Interviewer: The target is an N-acetyltransferase from Actinomycetes.

Target sequence: MAVEVSDVPEAKRYEARVDGASGVAGLAQYIRTAELVAFVHTEVSPDYEGRGVGSALVRTALDEARAAGLGVLPTCPFFAGWIARHPEYRDLVYRSRSKVSD

Starting nanobody, numbered sequentially like the target: QVQLQESGGGLVQAGGSLTLSCAVSGLISSIKIIGWFRQAPGKEREFVAAIATSDGSTYYTDSVKGRFTISRDNAKNTVFLQMNSLKPEDTAVYYCAALTLTLSPETGGREADIYWGQGTQVTVSS

Co-folded model of the target and the binder:
Amino acid sequence: MAVEVSDVPEAKRYEARVDGASGVAGLAQYIRTAELVAFVHTEVSPDYEGRGVGSALVRTALDEARAAGLGVLPTCPFFAGWIARHPEYRDLVYRSRSKVSD
Amino acid sequence: QVQLQESGGGLVQAGGSLTLSCAVSGLISSIKIIGWFRQAPGKEREFVAAIATSDGSTYYTDSVKGRFTISRDNAKNTVFLQMNSLKPEDTAVYYCAALTLTLSPETGGREADIYWGQGTQVTVSS
């Protein structure tokens, strides 16, 4: 498979590149703490739709979070939907509830 | 529980500046990420800026980098968003948000929650 995903800590995101691409084909922006990583924004170029870019981003990011002992908070819809379809990754996800302050 | 109270919103001309404040109270030690999201009419709520509490690292969405600065005053439990060079596209309701991690009494595992303030309106006119 020609999709390469790398962590770019100085940009605080994962980046995906595809052979022959003239740049980043997709990205997953994160906030990383000592205990968790929150994925807050995901983009995949329409030009690379159907090439597995989004799945490669999520899989790599989640595999690295597991290796680092971090729980995951998938605040962006793309990560949340992907994880729902891949139950082998559900154990990484902290239970999350959206609450209004009172 | 965590309570969040935003202030500082208002009407400003393009090119102007505003500072948003978020007063934080409650179980502050549980907060791992604190920051700002915004929602413009007809759009999804989007991430703007945040601070990770463990090391003070800051995070910004691309469209605000170089114009917005997030900071906090731990002594006053207040988080600030300095917004400079404002554009009409920045018009939105801005929400302070705190992402917390606590031990769940029901499951014995760790749970993450997201607390939201009520929001403060920022309107940038041309």
């Amino acid at each position: 498979m020609a999709v390469e995903v790398s962590d770019v800590p100085e940009a605080k995101r994962y980046e995906a590149r595809v052979d022959g691409a003239s740049g980043v084909a997709g990205l997953a922006q994160y906030i990383r703490t000592a205990e968790l990583v929150a994925f807050v924004h995901t983009e995949v170029s329409p030009d690379y739709e159907g090439r597995g870019v989004g799945s490669a981003l999520v899989r790599t990011a989640l595999d690295e979070a597991r290796a680092a002992g971090l729980g995951v908070l998938p605040t962006c819809p793309f990560f949340a939907g992907w994880i729902a379809r891949h139950p082998e990754y559900r154990d990484l996800v902290y239970r999350s509830r959206s609450k209004v302050s009172d | 529980q965590v309570q969040l109270q935003e202030s500082g919103g208002g009407l400003v001309q393009a090119g102007g500046s505003l500072t948003l404040s978020c007063a934080v109270s409650g179980l502050i030690s549980s907060i791992k990420i604190i920051g700002w999201f915004r929602q413009a009419p007809g759009k999804e709520r989007e991430f703007v800026a945040a601070i990770a509490t463990s090391d003070g690292s800051t995070y910004y969405t691309d469209s605000v980098k170089g114009r917005f600065t997030i900071s906090r005053d731990n002594a006053k439990n207040t988080v600030f968003l300095q917004m400079n060079s404002l554009k009409p596209e920045d018009t939105a309701v801005y929400y302070c948000a705190a992402l917390t991690l606590t031990l769940s009494p029901e499951t014995g595992g760790r749970e993450a929650d997201i607390y939201w303030g009520q929001g403060t309106q920022v309107t940038v006119s041309s």

Designer: Every structure and binding effect here is computed, not measured.

Interviewer: The binder's Leu99, in CDR3, rests against target Leu73. Could p.Leu99Met give a tighter predicted hold?

Designer: Yes, a tighter one, so the change is kept. Met99 touches target Ala38 as well as Leu73, and its longer, flexible side chain probably covers this hydrophobic patch better. Binder Arg110 also gains a hydrogen bond to the target's Gly69 backbone, although contacts with target Arg97, Lys99 and Ser101 fall away.

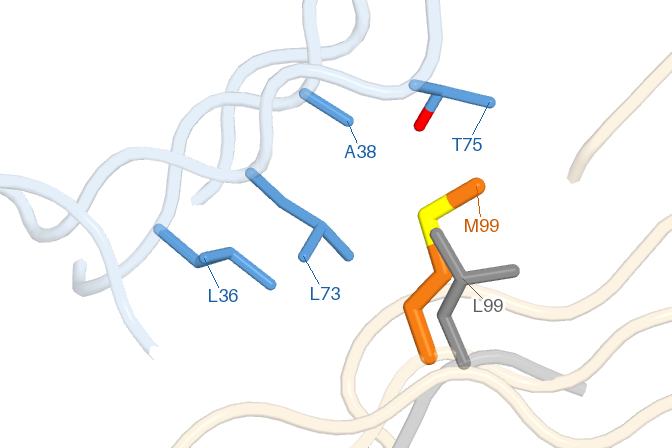
The p.Leu99Met change near target Ala38 and Leu73, with the old side chain gray, the new one orange and target residues blue. In every panel, a dashed line is a polar contact in that particular model; the text goes by what most predictions agree on, which may be fewer bonds.

Interviewer: Next is p.Met99Leu + p.Arg110Asn + p.Asp113Glu, all in CDR3. Arg110 hydrogen-bonds to the backbone of target Glu35 and Gly69 and lies against Tyr94, while Asp113 forms a salt bridge with target Arg97. True or false: this mutant and the best design so far should bind about equally?

Designer: False; it is predicted to bind far worse. No reliable binding arrangement emerges, so there are no contacts to interpret, and no single change can be blamed.

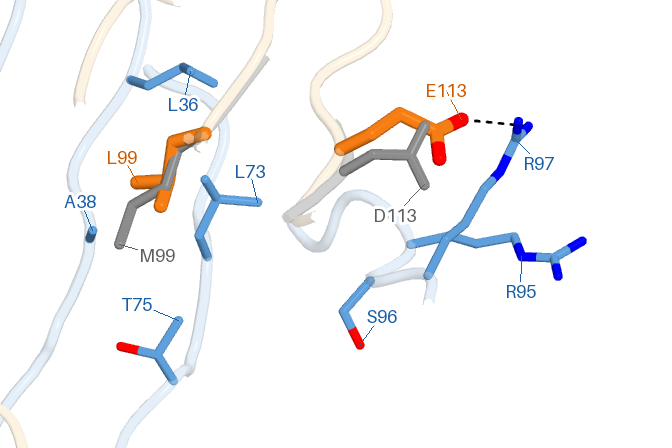
The p.Met99Leu and p.Asp113Glu changes near target Ala38, Leu73 and Arg97.

Interviewer: Binder Tyr115, in CDR3, only grazes target Ser98. Does p.Tyr115Pro lose affinity?

Designer: No, predicted affinity is preserved, but without a gain the change is not kept. Pro115 has no lasting target contact, and nearby contacts reshuffle. The tyrosine apparently contributes little.

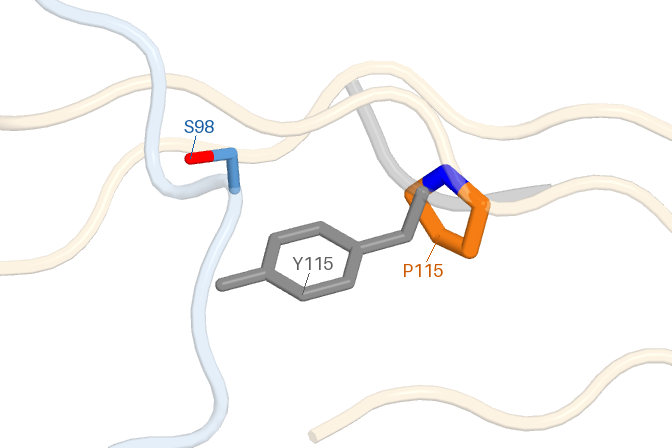
The p.Tyr115Pro change near target Ser98.

Interviewer: Take binder Arg110 alone, with its hold on target Glu35, Gly69 and Tyr94. Does p.Arg110Gln improve binding, or is it a liability?

Designer: It's a severe liability in the prediction, leaving no dependable placement on the target. Glutamine can donate hydrogen bonds, but it is shorter and uncharged. Arginine's reach and guanidinium group likely suit the target's backbone carbonyls here.

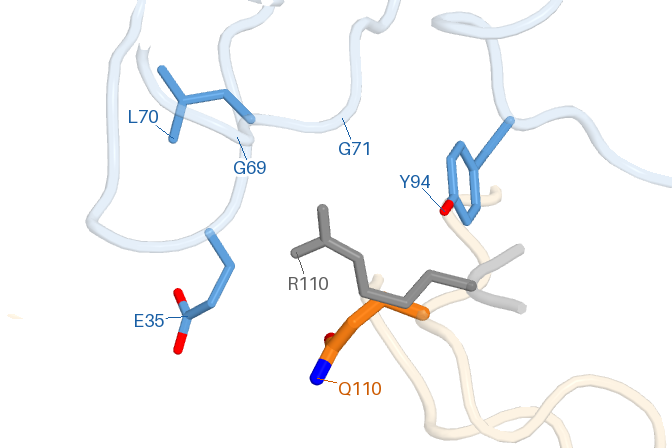
The p.Arg110Gln change near target Glu35, Gly69 and Tyr94.

Interviewer: Would swapping the best design so far for p.Arg110Ser + p.Asp113Gly + p.Tyr115Lys improve our hit? That replaces Arg110, the partner of target Arg97 and the residue brushing target Ser98.

Designer: No, it's a predicted setback. The binder shifts, Ser110 and Lys115 make no consistent contact, and Gly113 just skims target Leu73 and Tyr94. Losing the arginine is a plausible cause, though the changes are not separated here.

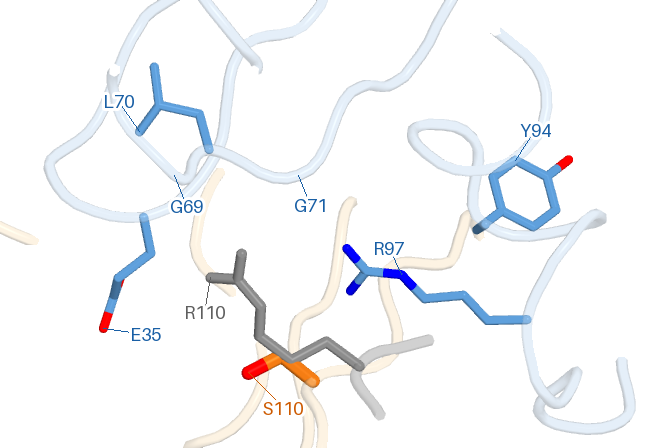
The p.Arg110Ser change near target Glu35, Gly69 and Tyr94.

Interviewer: In CDR2, binder Tyr59 lies against target Lys12 and Ile31. Could p.Tyr59Arg tighten the hold?

Designer: No, the modelled hold is much looser. Arg59 still touches both and adds target Gln29, so the contacts alone don't explain it. Possibly the ring fits this surface better, and a positive charge is unwelcome beside Lys12.

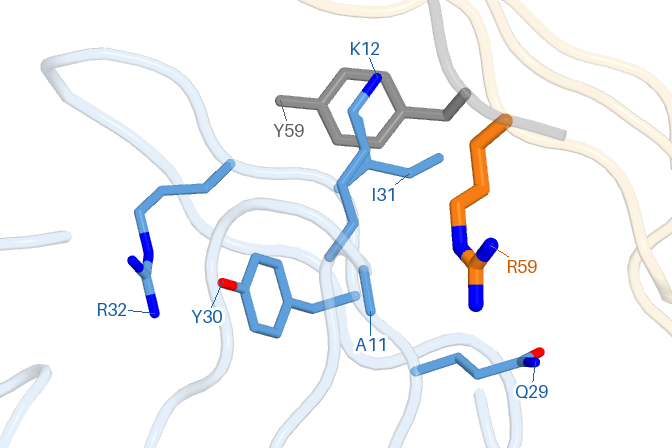
The p.Tyr59Arg change near target Lys12, Gln29 and Ile31.

Interviewer: Binder Asp113 pairs with target Arg97. My claim is that the p.Asp113Pro mutant binds about as well as the best design so far. True or false?

Designer: True, according to the prediction, and Asp113 stays. Pro113 only brushes the target around Arg97, while binder Ala112 and Ile114 gain backbone hydrogen bonds to that stretch. The salt bridge seems dispensable, perhaps because those bonds compensate.

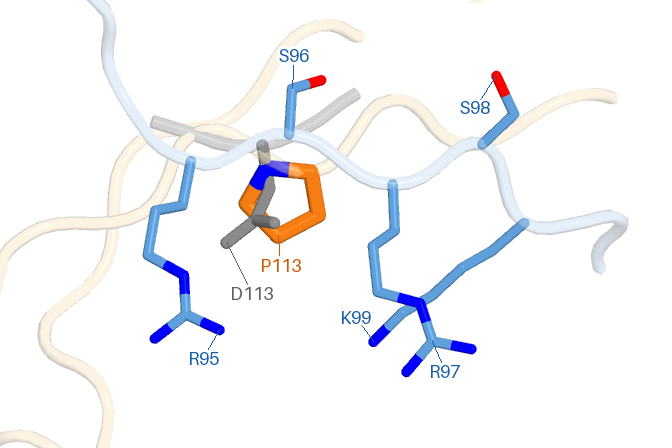
The p.Asp113Pro change near target Arg95, Ser96 and Arg97.

Interviewer: Binder Ser57 in CDR2 and Gly109 in CDR3 have no steady partners, and Ala112 in CDR3 touches target Tyr94. Does p.Ser57Asp + p.Gly109Arg + p.Ala112Met lose affinity?

Designer: No, it gains predicted affinity, and all three changes carry forward. Asp57 forms a salt bridge with target Lys12, and Met112 spreads across target Leu36, Gly71, Leu73 and Tyr94. Arg109 finds no steady partner. Charge pairing and fuller hydrophobic packing could both help, but this mutant can't apportion the credit.

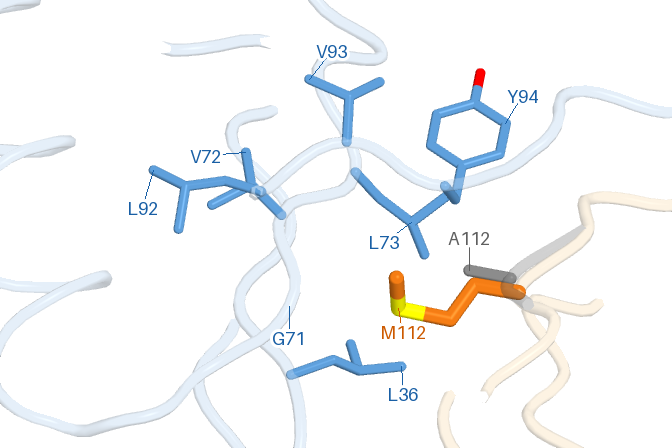
The p.Ala112Met change near target Leu36, Gly71, Leu73 and Tyr94.

Interviewer: Binder Ile114, in CDR3, makes slight contact with target Thr75. Is p.Ile114Val an improvement or a liability?

Designer: Neither; it is computed to be neutral, so Ile114 remains. Val114 settles against target Leu73, and binder Met99 reaches Thr75. Both side chains are branched and hydrophobic, which may make them interchangeable here.

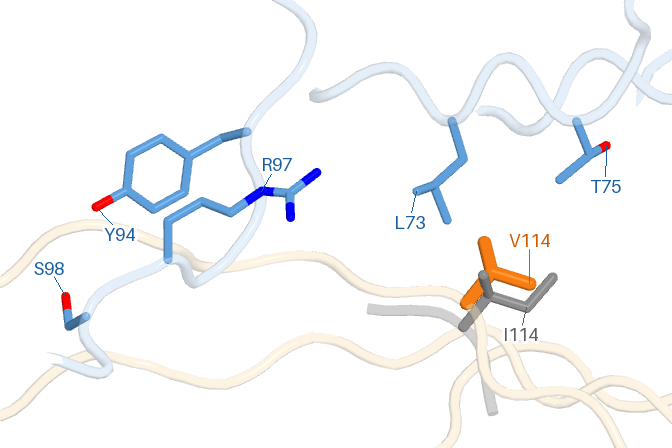
The p.Ile114Val change near target Leu73 and Thr75.

Interviewer: Binder Glu111, also in CDR3, has no regular contact with the target. Would switching to p.Glu111Val improve our hit?

Designer: Yes, it's a predicted improvement and becomes the best design so far. Val111 packs against target Ser96, and binder Met99 extends to Thr75. A compact nonpolar group may settle here more easily than a carboxylate that prefers water.

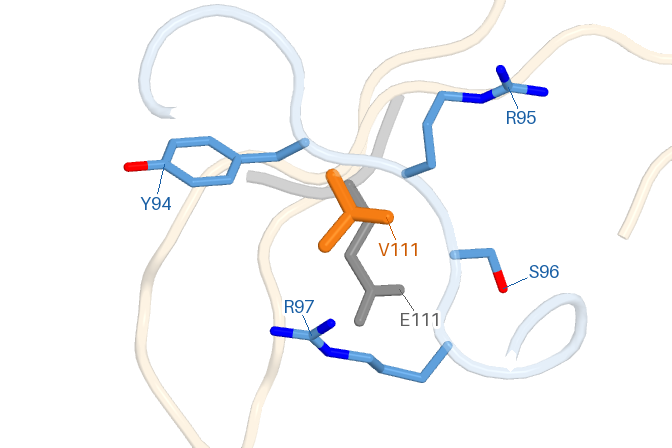
The p.Glu111Val change near target Tyr94 and Ser96.

Interviewer: In CDR1, binder Ile33 nestles against target Ile31, Thr33 and Leu36. Could p.Ile33Tyr give a tighter hold?

Designer: No, a looser one is expected. Tyr33 hydrogen-bonds to target Thr33 and Glu35 but leaves Ile31. The binder moves, its Lys32 loses a salt bridge to Glu35, and its Lys65 approaches the like-charged target Lys12. The ring is probably too bulky, and new hydrogen bonds don't make up for the disruption.

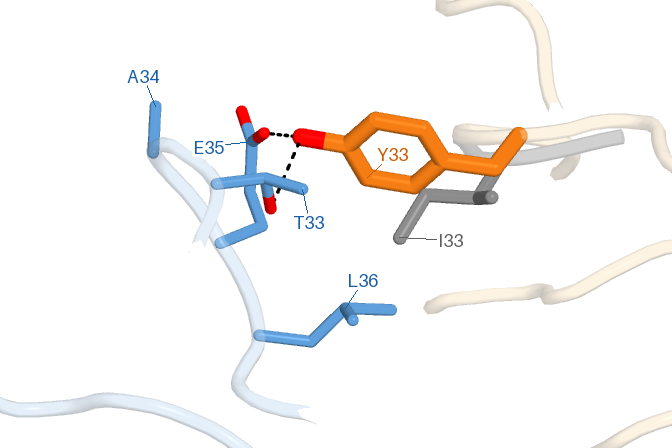
The p.Ile33Tyr change near target Thr33, Glu35 and Leu36, with the old binder laid onto the new pose.

Interviewer: Binder Leu101, in CDR3, leans on target Glu35 and Leu36. True or false: p.Leu101Asp leaves binding about equal?

Designer: False; predicted binding is far worse. Asp101 hardly reaches either residue, and binder Val111 loses target Ser96. The change likely sacrifices hydrophobic packing while placing a negative charge near Glu35.

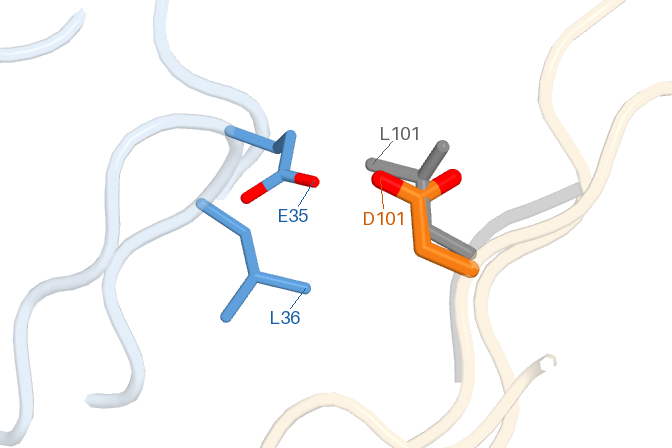
The p.Leu101Asp change near target Glu35 and Leu36.

Interviewer: Binder Tyr59 now touches target Lys12, Tyr30 and Ile31. Does the p.Tyr59Trp mutant lose affinity?

Designer: Yes, the model shows a loss. Trp59 keeps Lys12 and Ile31 and hydrogen-bonds to the Tyr30 backbone, while binder Met99 loses target Thr75. The contacts offer no clear explanation, but an aromatic ring alone seems insufficient; tyrosine's size and shape may matter.

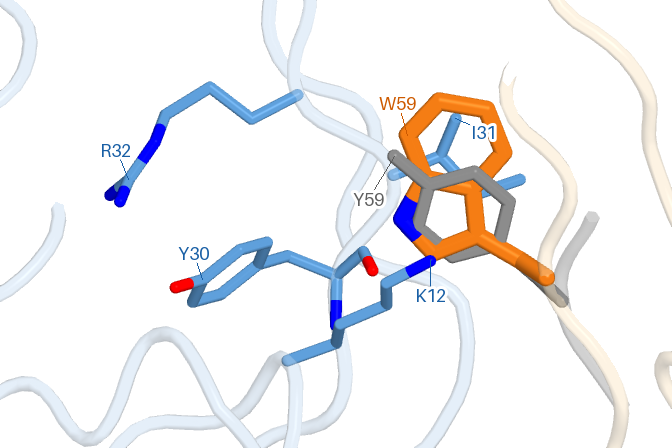
The p.Tyr59Trp change near target Lys12, Tyr30 and Ile31.

Interviewer: Besides Tyr59 on that patch, binder Thr58 has a backbone hydrogen bond to target Lys12, and Ile114 now rests on target Leu73 and Thr75. Does p.Thr58Gly + p.Tyr59Leu + p.Ile114Tyr help binding, or is it a liability?

Designer: It's a predicted liability. Gly58 loses the hydrogen bond, though Leu59 keeps the tyrosine's partners and Tyr114 adds hydrogen bonds to Thr75. The binder's framework Phe47 comes away from target Gln29 and Ile31. Looser packing there may outweigh the additions, but no change is isolated.

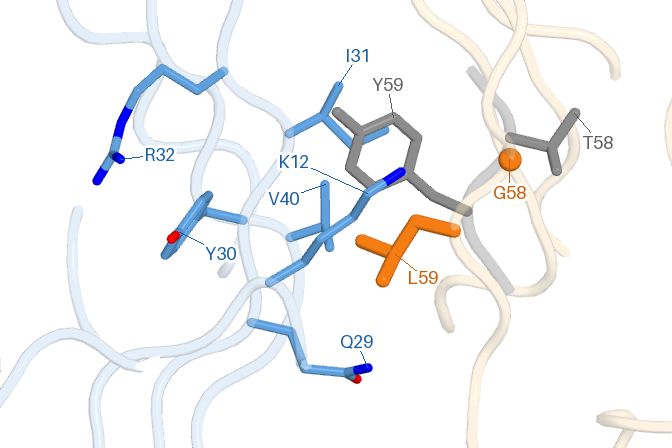
The p.Tyr59Leu and p.Thr58Gly changes near target Lys12, Gln29, Tyr30 and Ile31.

Interviewer: Binder Ile33 sits on target Ile31, Thr33 and Leu36, Ala52 in CDR2 grazes Thr33, and Met99 spans Ala38, Leu73 and Thr75. Would moving to p.Ile33Tyr + p.Ala52Leu + p.Met99Asn improve our hit?

Designer: No, it's a large predicted setback. Tyr33 lies on target Ile31 and Ala38, Leu52 makes only glancing contact, and Asn99 retains just Leu73. Binder Met112 also loses its backbone hydrogen bond with target Tyr94. Tyr33 is already unfavorable alone, and a short polar residue at 99 may add to the cost.

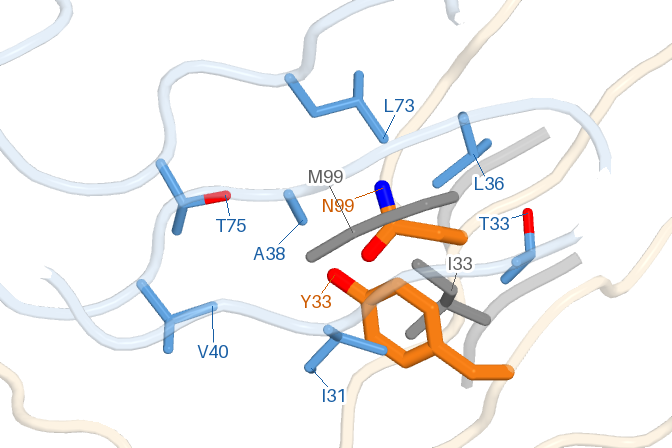
The p.Ile33Tyr and p.Met99Asn changes near target Ile31, Ala38 and Leu73.

Interviewer: Binder Met112 contacts target Leu36, Gly71, Leu73, Val93 and Tyr94. Could p.Met112Ala give a tighter hold?

Designer: No, the computed hold is looser. Ala112 touches only Tyr94, and binder Arg110 loses its hydrogen bonds to the target's Glu35 and Gly69 backbone. This reversal isolates methionine's contribution, which probably comes from filling the hydrophobic site and steadying the loop.

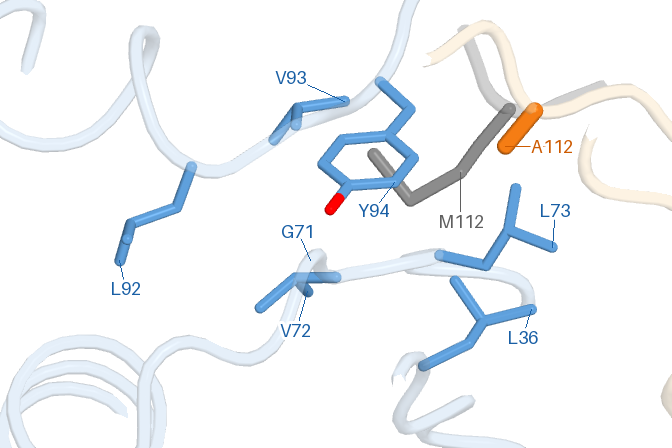
The p.Met112Ala change near target Leu36, Leu73 and Tyr94.

Interviewer: Which design is best overall?

Designer: The one carrying p.Ser57Asp + p.Leu99Met + p.Gly109Arg + p.Glu111Val + p.Ala112Met. It is predicted to bind far better than the start, with a confidently modelled interface.

Its sequence is: QVQLQESGGGLVQAGGSLTLSCAVSGLISSIKIIGWFRQAPGKEREFVAAIATSDGDTYYTDSVKGRFTISRDNAKNTVFLQMNSLKPEDTAVYYCAAMTLTLSPETGRRVMDIYWGQGTQVTVSS

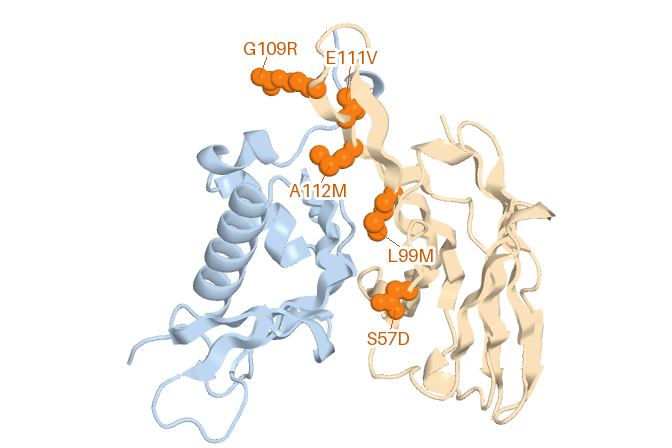
The whole final complex, with the target pale blue, the binder pale orange and side chains that differ from the start as orange spheres.

Interviewer: So what does this target want from a binder?

Designer: The predictions favor hydrophobic coverage of target Leu36, Ala38, Leu73 and Tyr94, supplied by flexible methionines at binder positions 99 and 112 and leucine at 101. They favor Arg110 reaching the target backbone at Glu35 and Gly69, and compact Val111 against Ser96. Around target Ile31, they prefer binder Ile33 and Tyr59, supported by framework Phe47.

Binder Asp57 pairs with target Lys12, and Arg109 contacts Tyr94 in the final model, but neither is tested alone. Binder positions 113 and 115 tolerate proline, and 114 accepts valine.

The predictions argue against shortening Arg110 or Met112, putting a bulky ring at 33 or replacing Tyr59. They especially disfavor a charge facing its like, as with aspartate at 101 near target Glu35 or arginine at 59 near target Lys12. Extra hydrogen bonds seem a poor trade when they disturb the packing.